# Designing a minibinder against MraZ, side chain by side chain

The site considered here, on the transcriptional regulator MraZ from Cyclonatronum, poses a problem of mixed chemistry. Leucines, valines and aromatic rings lie close to lysines, an arginine and an aspartate. Burying nonpolar surface is generally favorable, whereas stripping water from a charge is costly unless a partner takes its place, and a binder must manage both in a small space.

Target sequence: MASFKGEYENAIDNKGRVCFPAKLRKVVTPEFQDQYVIVIATDPCLYVYPLDHWEEVRTKLSGLNSFNKTASLLKRKLLRNSVDVTLDKQNRVAFSPRQMAHAGLQDKAVFIGCDDRIEIWSPEYLEQADAEFTDEMFAASFEALLGSDPHLTNNHDD

The starting minibinder has 64 residues and meets MraZ mainly through its second helix.

Starting sequence: SQFPFLSPETARRLDRRLARLGRRAERAAEAGDPVEADRLEHRFIIALLDAMVRGDEGVTDDDQ

Predicted starting complex, target first:
Amino acid sequence: MASFKGEYENAIDNKGRVCFPAKLRKVVTPEFQDQYVIVIATDPCLYVYPLDHWEEVRTKLSGLNSFNKTASLLKRKLLRNSVDVTLDKQNRVAFSPRQMAHAGLQDKAVFIGCDDRIEIWSPEYLEQADAEFTDEMFAASFEALLGSDPHLTNNHDD
Amino acid sequence: SQFPFLSPETARRLDRRLARLGRRAERAAEAGDPVEADRLEHRFIIALLDAMVRGDEGVTDDDQ
């Protein structure tokens, strides 16, 4: 399964298209390097999953009780916020107006590899999100993680 | 288990988190705040998506 990392900024053209960074595409299984699902996240950004990763999600969703009204409403809500996209021959992704409005995308998009997904941010919203995660909060969170994480501290006791 | 792709402990944590989000969304709707209700329902869906994609590592206790 692909593991994404790095940060890449590209310009959005006047038709709402942006080049999908090659270093992120090349990590994806070859058959799916041009096929993705874009999900509107709860943060002011977009989540991007390769289509083969998304098929695992679809399989797990199909395991929910299909006669459960709550499960049907949740599937509809997820699908309403998800769009299949295929990159064009110039490896560009086109954003819908709803996606652009949600993520504040105008003239630039920032692609961030987040291990099992890619996140797409406007530079402005990313700066705001980073400012809310201060250096002091990061240091406190990092010490809590490292000080008590048995596999990071080489602790054999799990 | 409703989530066979999770460990039993993690499945219980996800169940509790989803229940809390659902109850908060219902209360927001009853209070006449459809924007907040929709936000909480969206958080419910994204929490489920993270668990489906990331397994146990995708289940957190942070509910804001």

Everything said here about structures and binding comes from computational prediction, with nothing measured. Each trial alters the current lead, meaning the best design so far, and is compared with it.

## 1. Ile45 to Leu

Checked in silico, Ile45 to Leu looks like a wash. From the second helix, isoleucine rests against the target's Lys77 and Leu78. Leucine keeps both and also reaches the target's Leu74, but rearranging the same hydrophobic bulk apparently adds little. The starting design remains the current lead.

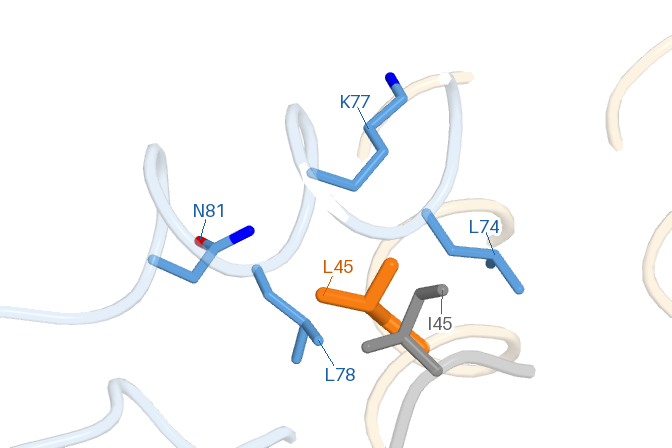
Ile45 to Leu, with the old side chain in gray, the new one in orange, and target residues Leu74, Lys77, Leu78 and Asn81 in blue. Each close-up shows one of several predicted models, with close polar atoms joined by dashes; the description keeps to bonds found in a majority of the models.

## 2. Ile46 to Ala

If Ile46 is changed to Ala, binding is predicted to stay flat. This second-helix isoleucine touches the target's Ala41, Thr42 and Tyr47, while alanine reaches only Thr42. Other contacts shift in both directions: for example, binder Phe3 finds target Leu74, while binder His42 and Arg43 stop packing against target Thr42. Either the bulk is dispensable or the rearrangement compensates. The replacement is not kept.

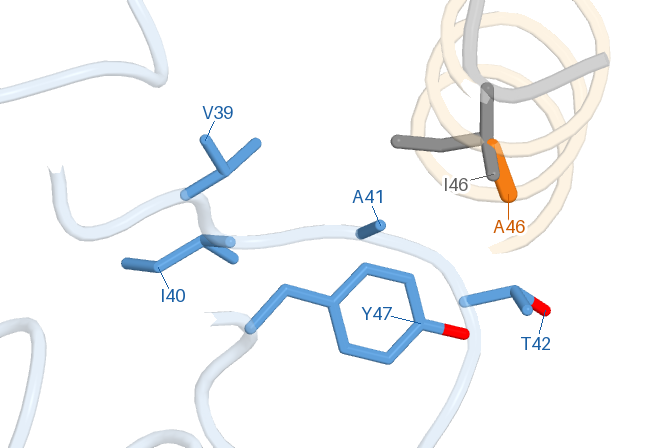
Ile46 to Ala beside target residues Val39, Ile40, Ala41, Thr42 and Tyr47.

## 3. Arg13 to Thr and Arg43 to Lys

The predicted affinity with Arg13 to Thr and Arg43 to Lys exceeds that of the current lead. Position 13, in the first helix, has no lasting contact with MraZ before or after. At position 43, in the second, lysine leans on the target's Thr42 as arginine does. The contacts do not explain the gain, and neither replacement can be credited alone. Both are carried forward.

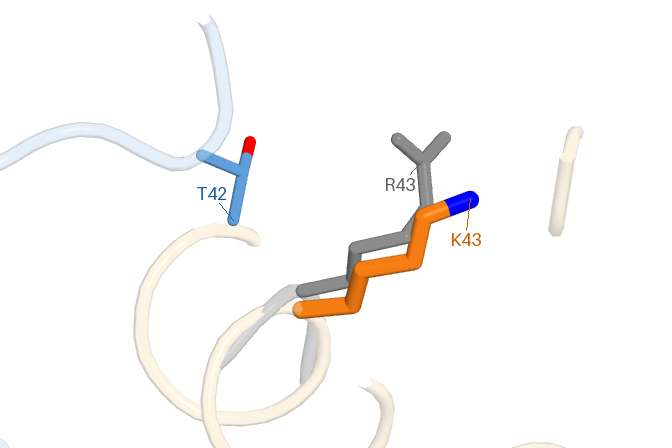
Arg43 to Lys next to target Thr42.

## 4. Glu41 to Gln

It would seem that Glu41 to Gln leaves modelled affinity where it was. In the starting design this second-helix glutamate forms a salt bridge with the target's Lys77, but in the current lead it simply lies against that lysine. Glutamine, similar in shape but neutral, does the same, suggesting that the charge contributes little here. Glu41 stays.

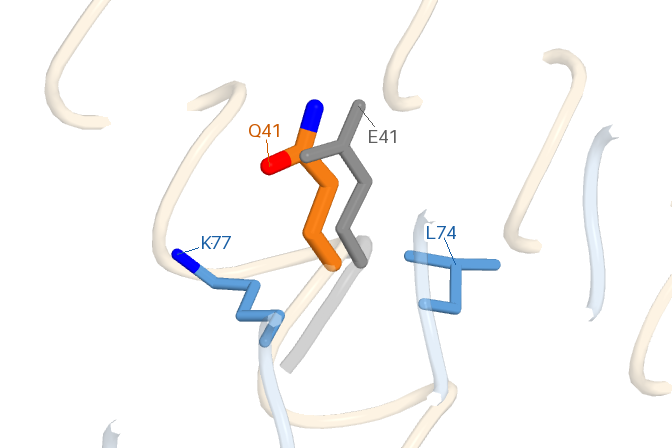
Glu41 to Gln with target residues Leu74 and Lys77.

## 5. Ile45 to Met

Computed binding after Ile45 to Met is better than that of the current lead. Isoleucine now touches the target's Leu74, Lys77 and Leu78, and methionine keeps these while extending to Asn81. Nearby, binder His42 gains target Lys77, binder Phe44 gains target Thr70, and binder Ile46 trades target Thr42 for Tyr47. Binder Arg54 loses its hydrogen bond to the backbone of target Cys114.

Since leucine makes no difference in trial 1, the likely advantage is the reach and flexibility of an unbranched nonpolar chain. Met45 joins the current lead.

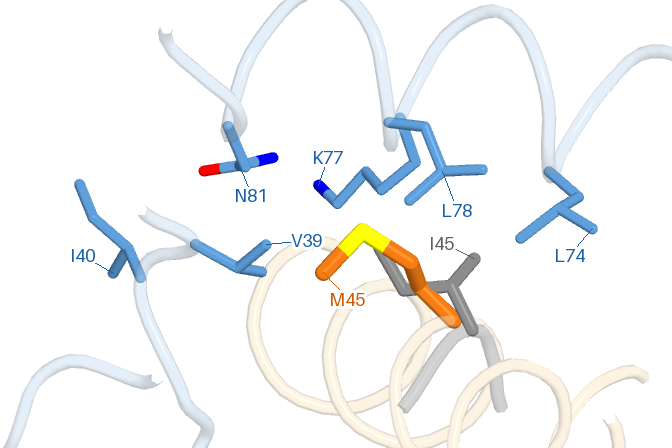
Ile45 to Met among target residues Leu74, Lys77, Leu78 and Asn81.

## 6. Ile46 to Thr

Relative to the current lead, Ile46 to Thr is expected to bind worse. Isoleucine contacts the target's Ala41 and Tyr47. Threonine keeps Ala41, leaves Tyr47 and hydrogen-bonds to the backbone of target Thr42, while binder His42 loses its hydrogen bond to the backbone of target Ile40.

Alanine also gives up Tyr47, without penalty in the earlier background, so lost bulk is a weak explanation. More plausibly, the hydroxyl makes its new bond at the expense of the neighboring one. Ile46 stays.

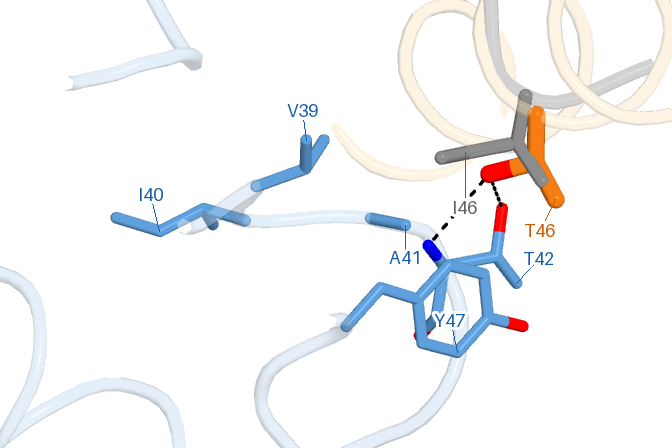
Ile46 to Thr near target residues Ile40, Ala41, Thr42 and Tyr47.

## 7. His42 to Leu and Met52 to Trp

Checked in silico, His42 to Leu with Met52 to Trp looks like a severe downgrade. Both positions lie on the second helix. Histidine bonds to the backbone of target Ile40 and touches target Thr42, Lys77 and Asn81, while methionine nestles among target Val57, Lys60 and Leu61.

The variant cannot be placed reliably on MraZ, so its contacts are unknown. Leucine's side chain cannot hydrogen-bond and tryptophan may be too large, but their effects cannot be separated. Neither is kept.

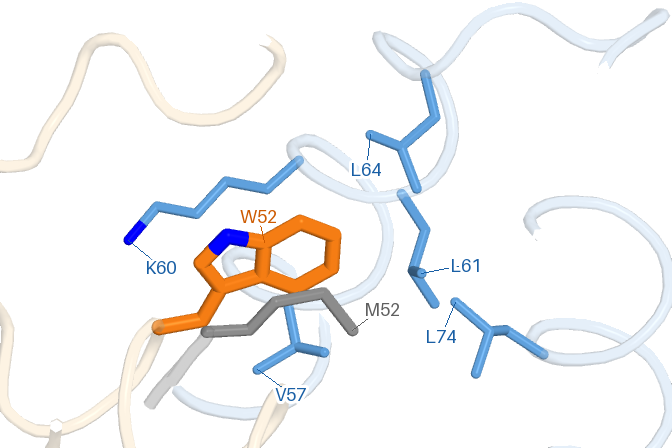
Met52 to Trp with target residues Val57, Lys60, Leu61, Leu64 and Leu74.

## 8. Met52 to Tyr

If Met52 is changed to Tyr, predicted binding falls sharply. Tyrosine retains the backbone hydrogen bond to target Lys60 and still touches Lys60 and Leu61, but meets target Leu64 in place of Val57. Binder Leu49 also loses target Val39 and Val57, and binder Phe5 loses Lys60. A rigid ring seems unable to settle where methionine fits, loosening the packing around it. Met52 stays.

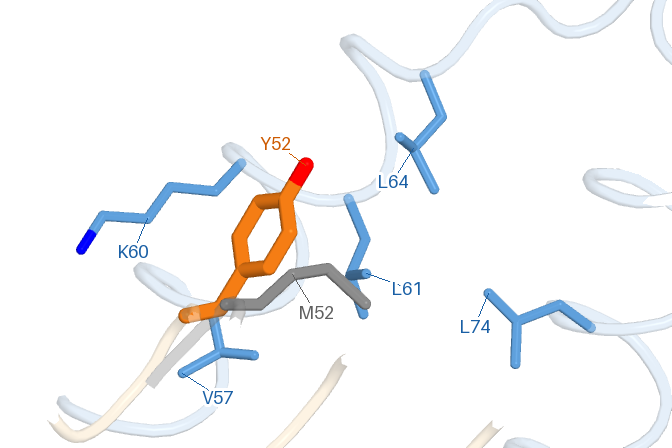
Met52 to Tyr with target residues Val57, Lys60, Leu61, Leu64 and Leu74.

## 9. Phe5 to Arg

The computed affinity conferred by Phe5 to Arg trails that of the current lead by a wide margin. From the binder's N-terminal loop, phenylalanine lies against the target's Lys60, whereas arginine finds no stable partner. Elsewhere, binder Glu57 comes near the similarly charged target Asp115.

Lysine's long hydrocarbon stem makes a good surface for an aromatic ring, and its positive tip probably repels arginine. Phe5 is retained.

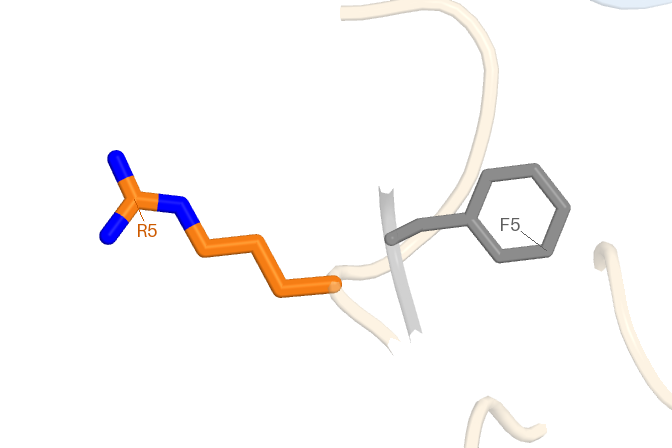
Phe5 to Arg, with the old binder laid onto the new pose and no target residue close enough to draw.

## 10. Arg54 to Asn

It would seem that Arg54 to Asn leaves predicted affinity lower. Near the end of the second helix, arginine forms a salt bridge with the target's Asp116, although it also sits near the positive target Arg117. Asparagine stays in contact with Asp116 through a hydrogen bond. Charge and length change together, so this trial alone cannot say which matters. Arg54 stays.

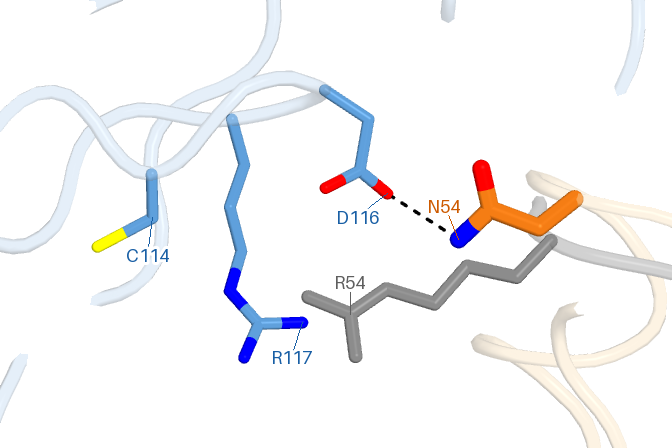
Arg54 to Asn beside target residues Cys114, Asp116 and Arg117.

## 11. Asp38 to Lys

Modelled binding after Asp38 to Lys is worse than that of the current lead. This second-helix aspartate forms a salt bridge with the target's Lys77, which the new lysine only grazes. Reversing the charge turns an attraction into a repulsion, the likely source of the loss. The replacement is dropped.

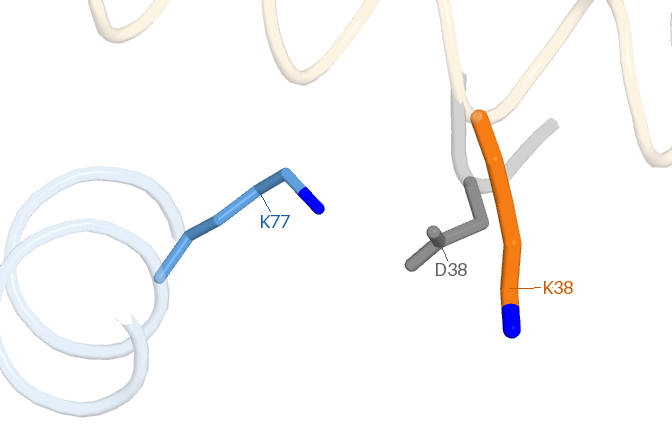
Asp38 to Lys with target Lys77.

## 12. Gln2 to His and His42 to Trp

Relative to the current lead, Gln2 to His with His42 to Trp is predicted to bind far worse. Gln2, in the N-terminal loop, only brushes the target's Leu64 and Asn68, whereas His42 is closely surrounded and bonded to the backbone of target Ile40.

No trustworthy arrangement of the complex emerges. Crowding by tryptophan is a reasonable suspicion, but as in trial 7, His42 is not changed alone. Both replacements are discarded.

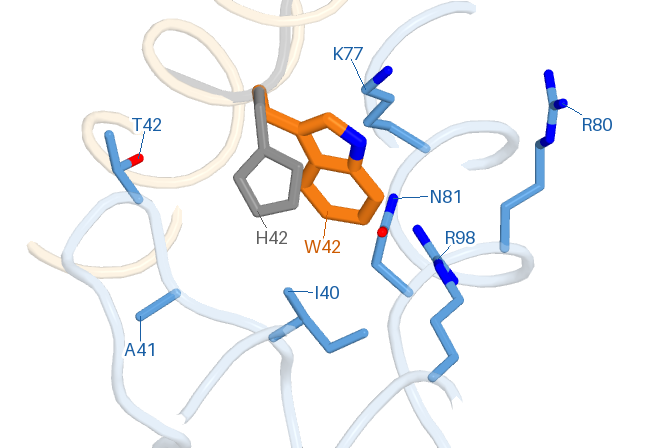
His42 to Trp, with the variant laid onto the earlier design's pose, near target residues including Ile40, Thr42, Lys77 and Asn81.

## 13. Met45 to Leu and Val53 to Gln

Checked in silico, Met45 to Leu with Val53 to Gln looks like a major downgrade. Methionine spans the target's Leu74, Lys77, Leu78 and Asn81, and valine, farther along the second helix, sits against target Tyr49 and Asp116. The variant's placement is too uncertain to assign contacts.

Leucine matches isoleucine in trial 1, so it might merely undo methionine's gain. A longer, polar chain at position 53 may add to the damage, though that is not tested separately. The current lead stands.

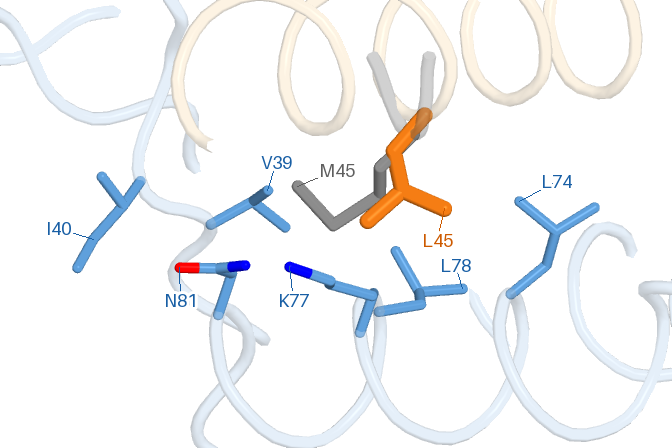
Met45 to Leu among target residues Leu74, Lys77, Leu78 and Asn81.

## 14. Arg54 to Gln

If Arg54 is changed to Gln, binding is expected to hold level. Like asparagine, glutamine exchanges the salt bridge to target Asp116 for a hydrogen bond and removes the positive charge near target Arg117.

The salt bridge therefore appears dispensable. The contacts do not distinguish the two amides, but glutamine's extra methylene may let it reach Asp116 more comfortably. With no gain, Arg54 stays.

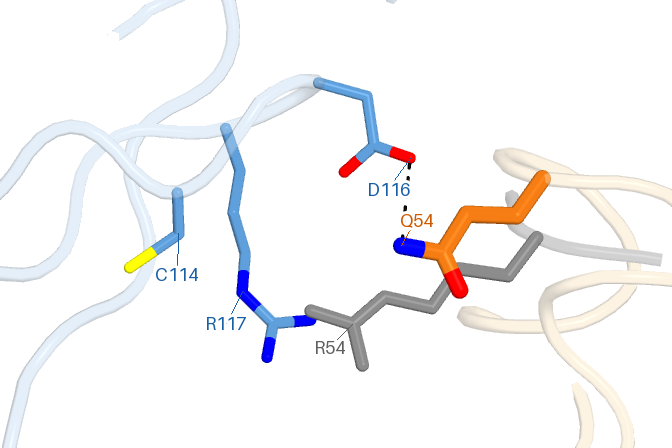
Arg54 to Gln beside target residues Cys114, Asp116 and Arg117.

## 15. Asp50 to Met

The predicted affinity conferred by Asp50 to Met falls short of the current lead's. Aspartate, on the second helix, pairs with the target's Arg117. Methionine gives up that salt bridge and lies against target Tyr47. The added nonpolar contact apparently does not repay depriving the arginine of its partner, and Asp50 is retained.

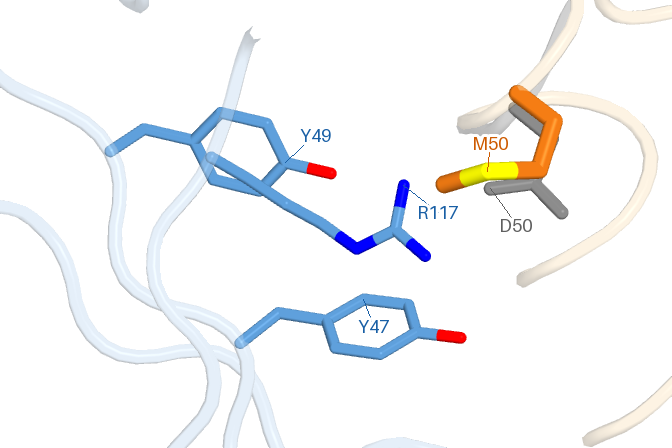
Asp50 to Met with target residues Tyr47, Tyr49 and Arg117.

## 16. Phe44 to Met

It would seem that Phe44 to Met leaves computed affinity much higher. In the current lead this second-helix ring touches the target's Thr70. Methionine instead meets target Leu74, and Leu18 of the binder's first helix now does too. Binder Arg54 also no longer sits close to target Arg117.

A slimmer, flexible side chain may let both helices close around Leu74, although such modest contact changes only partly explain so large a gain. Met44 is carried forward.

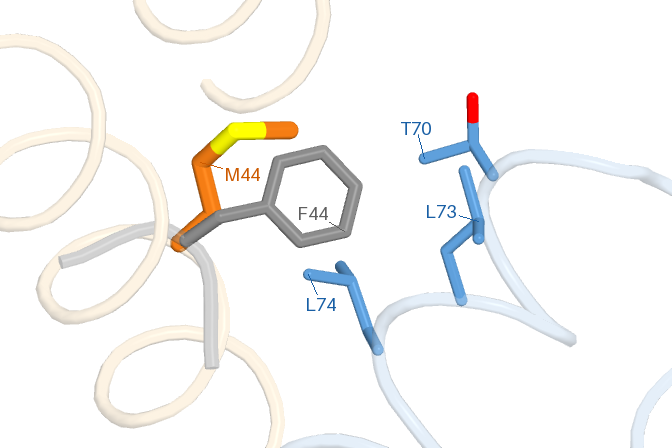
Phe44 to Met near target residues Thr70, Leu73 and Leu74.

## 17. Phe3 to Met and Met45 to Glu

Predicted binding after Phe3 to Met and Met45 to Glu is worse than that of the current lead. In the N-terminal loop, Phe3 touches the target's Leu64, while methionine makes no persistent contact. Glu45 keeps the contacts with target Lys77, Leu78 and Asn81 and adds a hydrogen bond to Asn81, but binder His42 loses Lys77, Asn81 and its backbone hydrogen bond to target Thr42.

The cost could come from the missing ring, from placing a charge against Leu78, or from both. Neither replacement is kept.

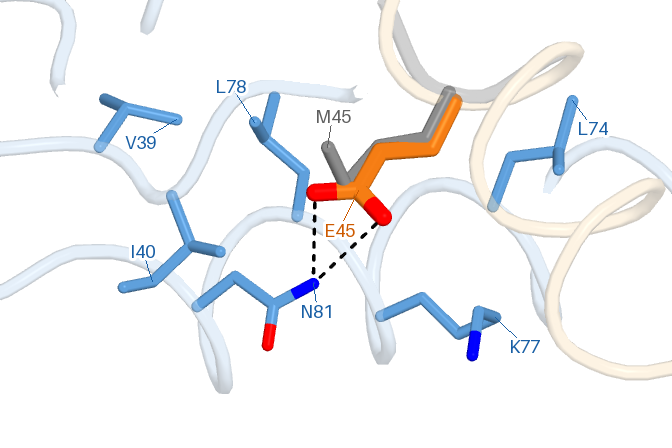
Met45 to Glu among target residues Leu74, Lys77, Leu78 and Asn81.

## What MraZ wants from a binder

The best design overall comes from trial 16 and is predicted to bind far better than the start. It carries Arg13 to Thr, Arg43 to Lys, Phe44 to Met and Ile45 to Met.

Final sequence: SQFPFLSPETARTLDRRLARLGRRAERAAEAGDPVEADRLEHKMMIALLDAMVRGDEGVTDDDQ

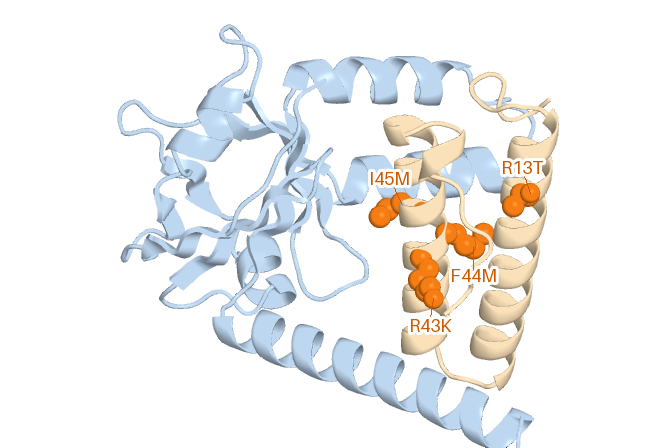
The whole final complex, with the target in pale blue, the binder in pale orange and side chains that differ from the start as orange spheres.

The predictions favor flexible nonpolar side chains along the binder's second helix: methionine at 44 against target Leu74, at 45 against target Lys77, Leu78 and Asn81, and at 52 among target Val57, Lys60 and Leu61. Binder Leu49, never varied, packs in the middle of this surface, and binder Phe5 covers target Lys60 from the loop.

Around that core, they favor acidic residues at binder positions 38 and 50, facing target Lys77 and Arg117, and a long polar chain, arginine or glutamine, at 54 facing target Asp116. Keeping binder His42, Val53 and Phe3 looks prudent, although each is changed only alongside another replacement. Binder position 41 tolerates glutamine, and 46 tolerates alanine in the starting background.

The predictions disfavor a bulky ring at binder position 52, positive charge at 5 or 38, threonine at 46, asparagine at 54, and trading the acid at 50 for a nonpolar chain.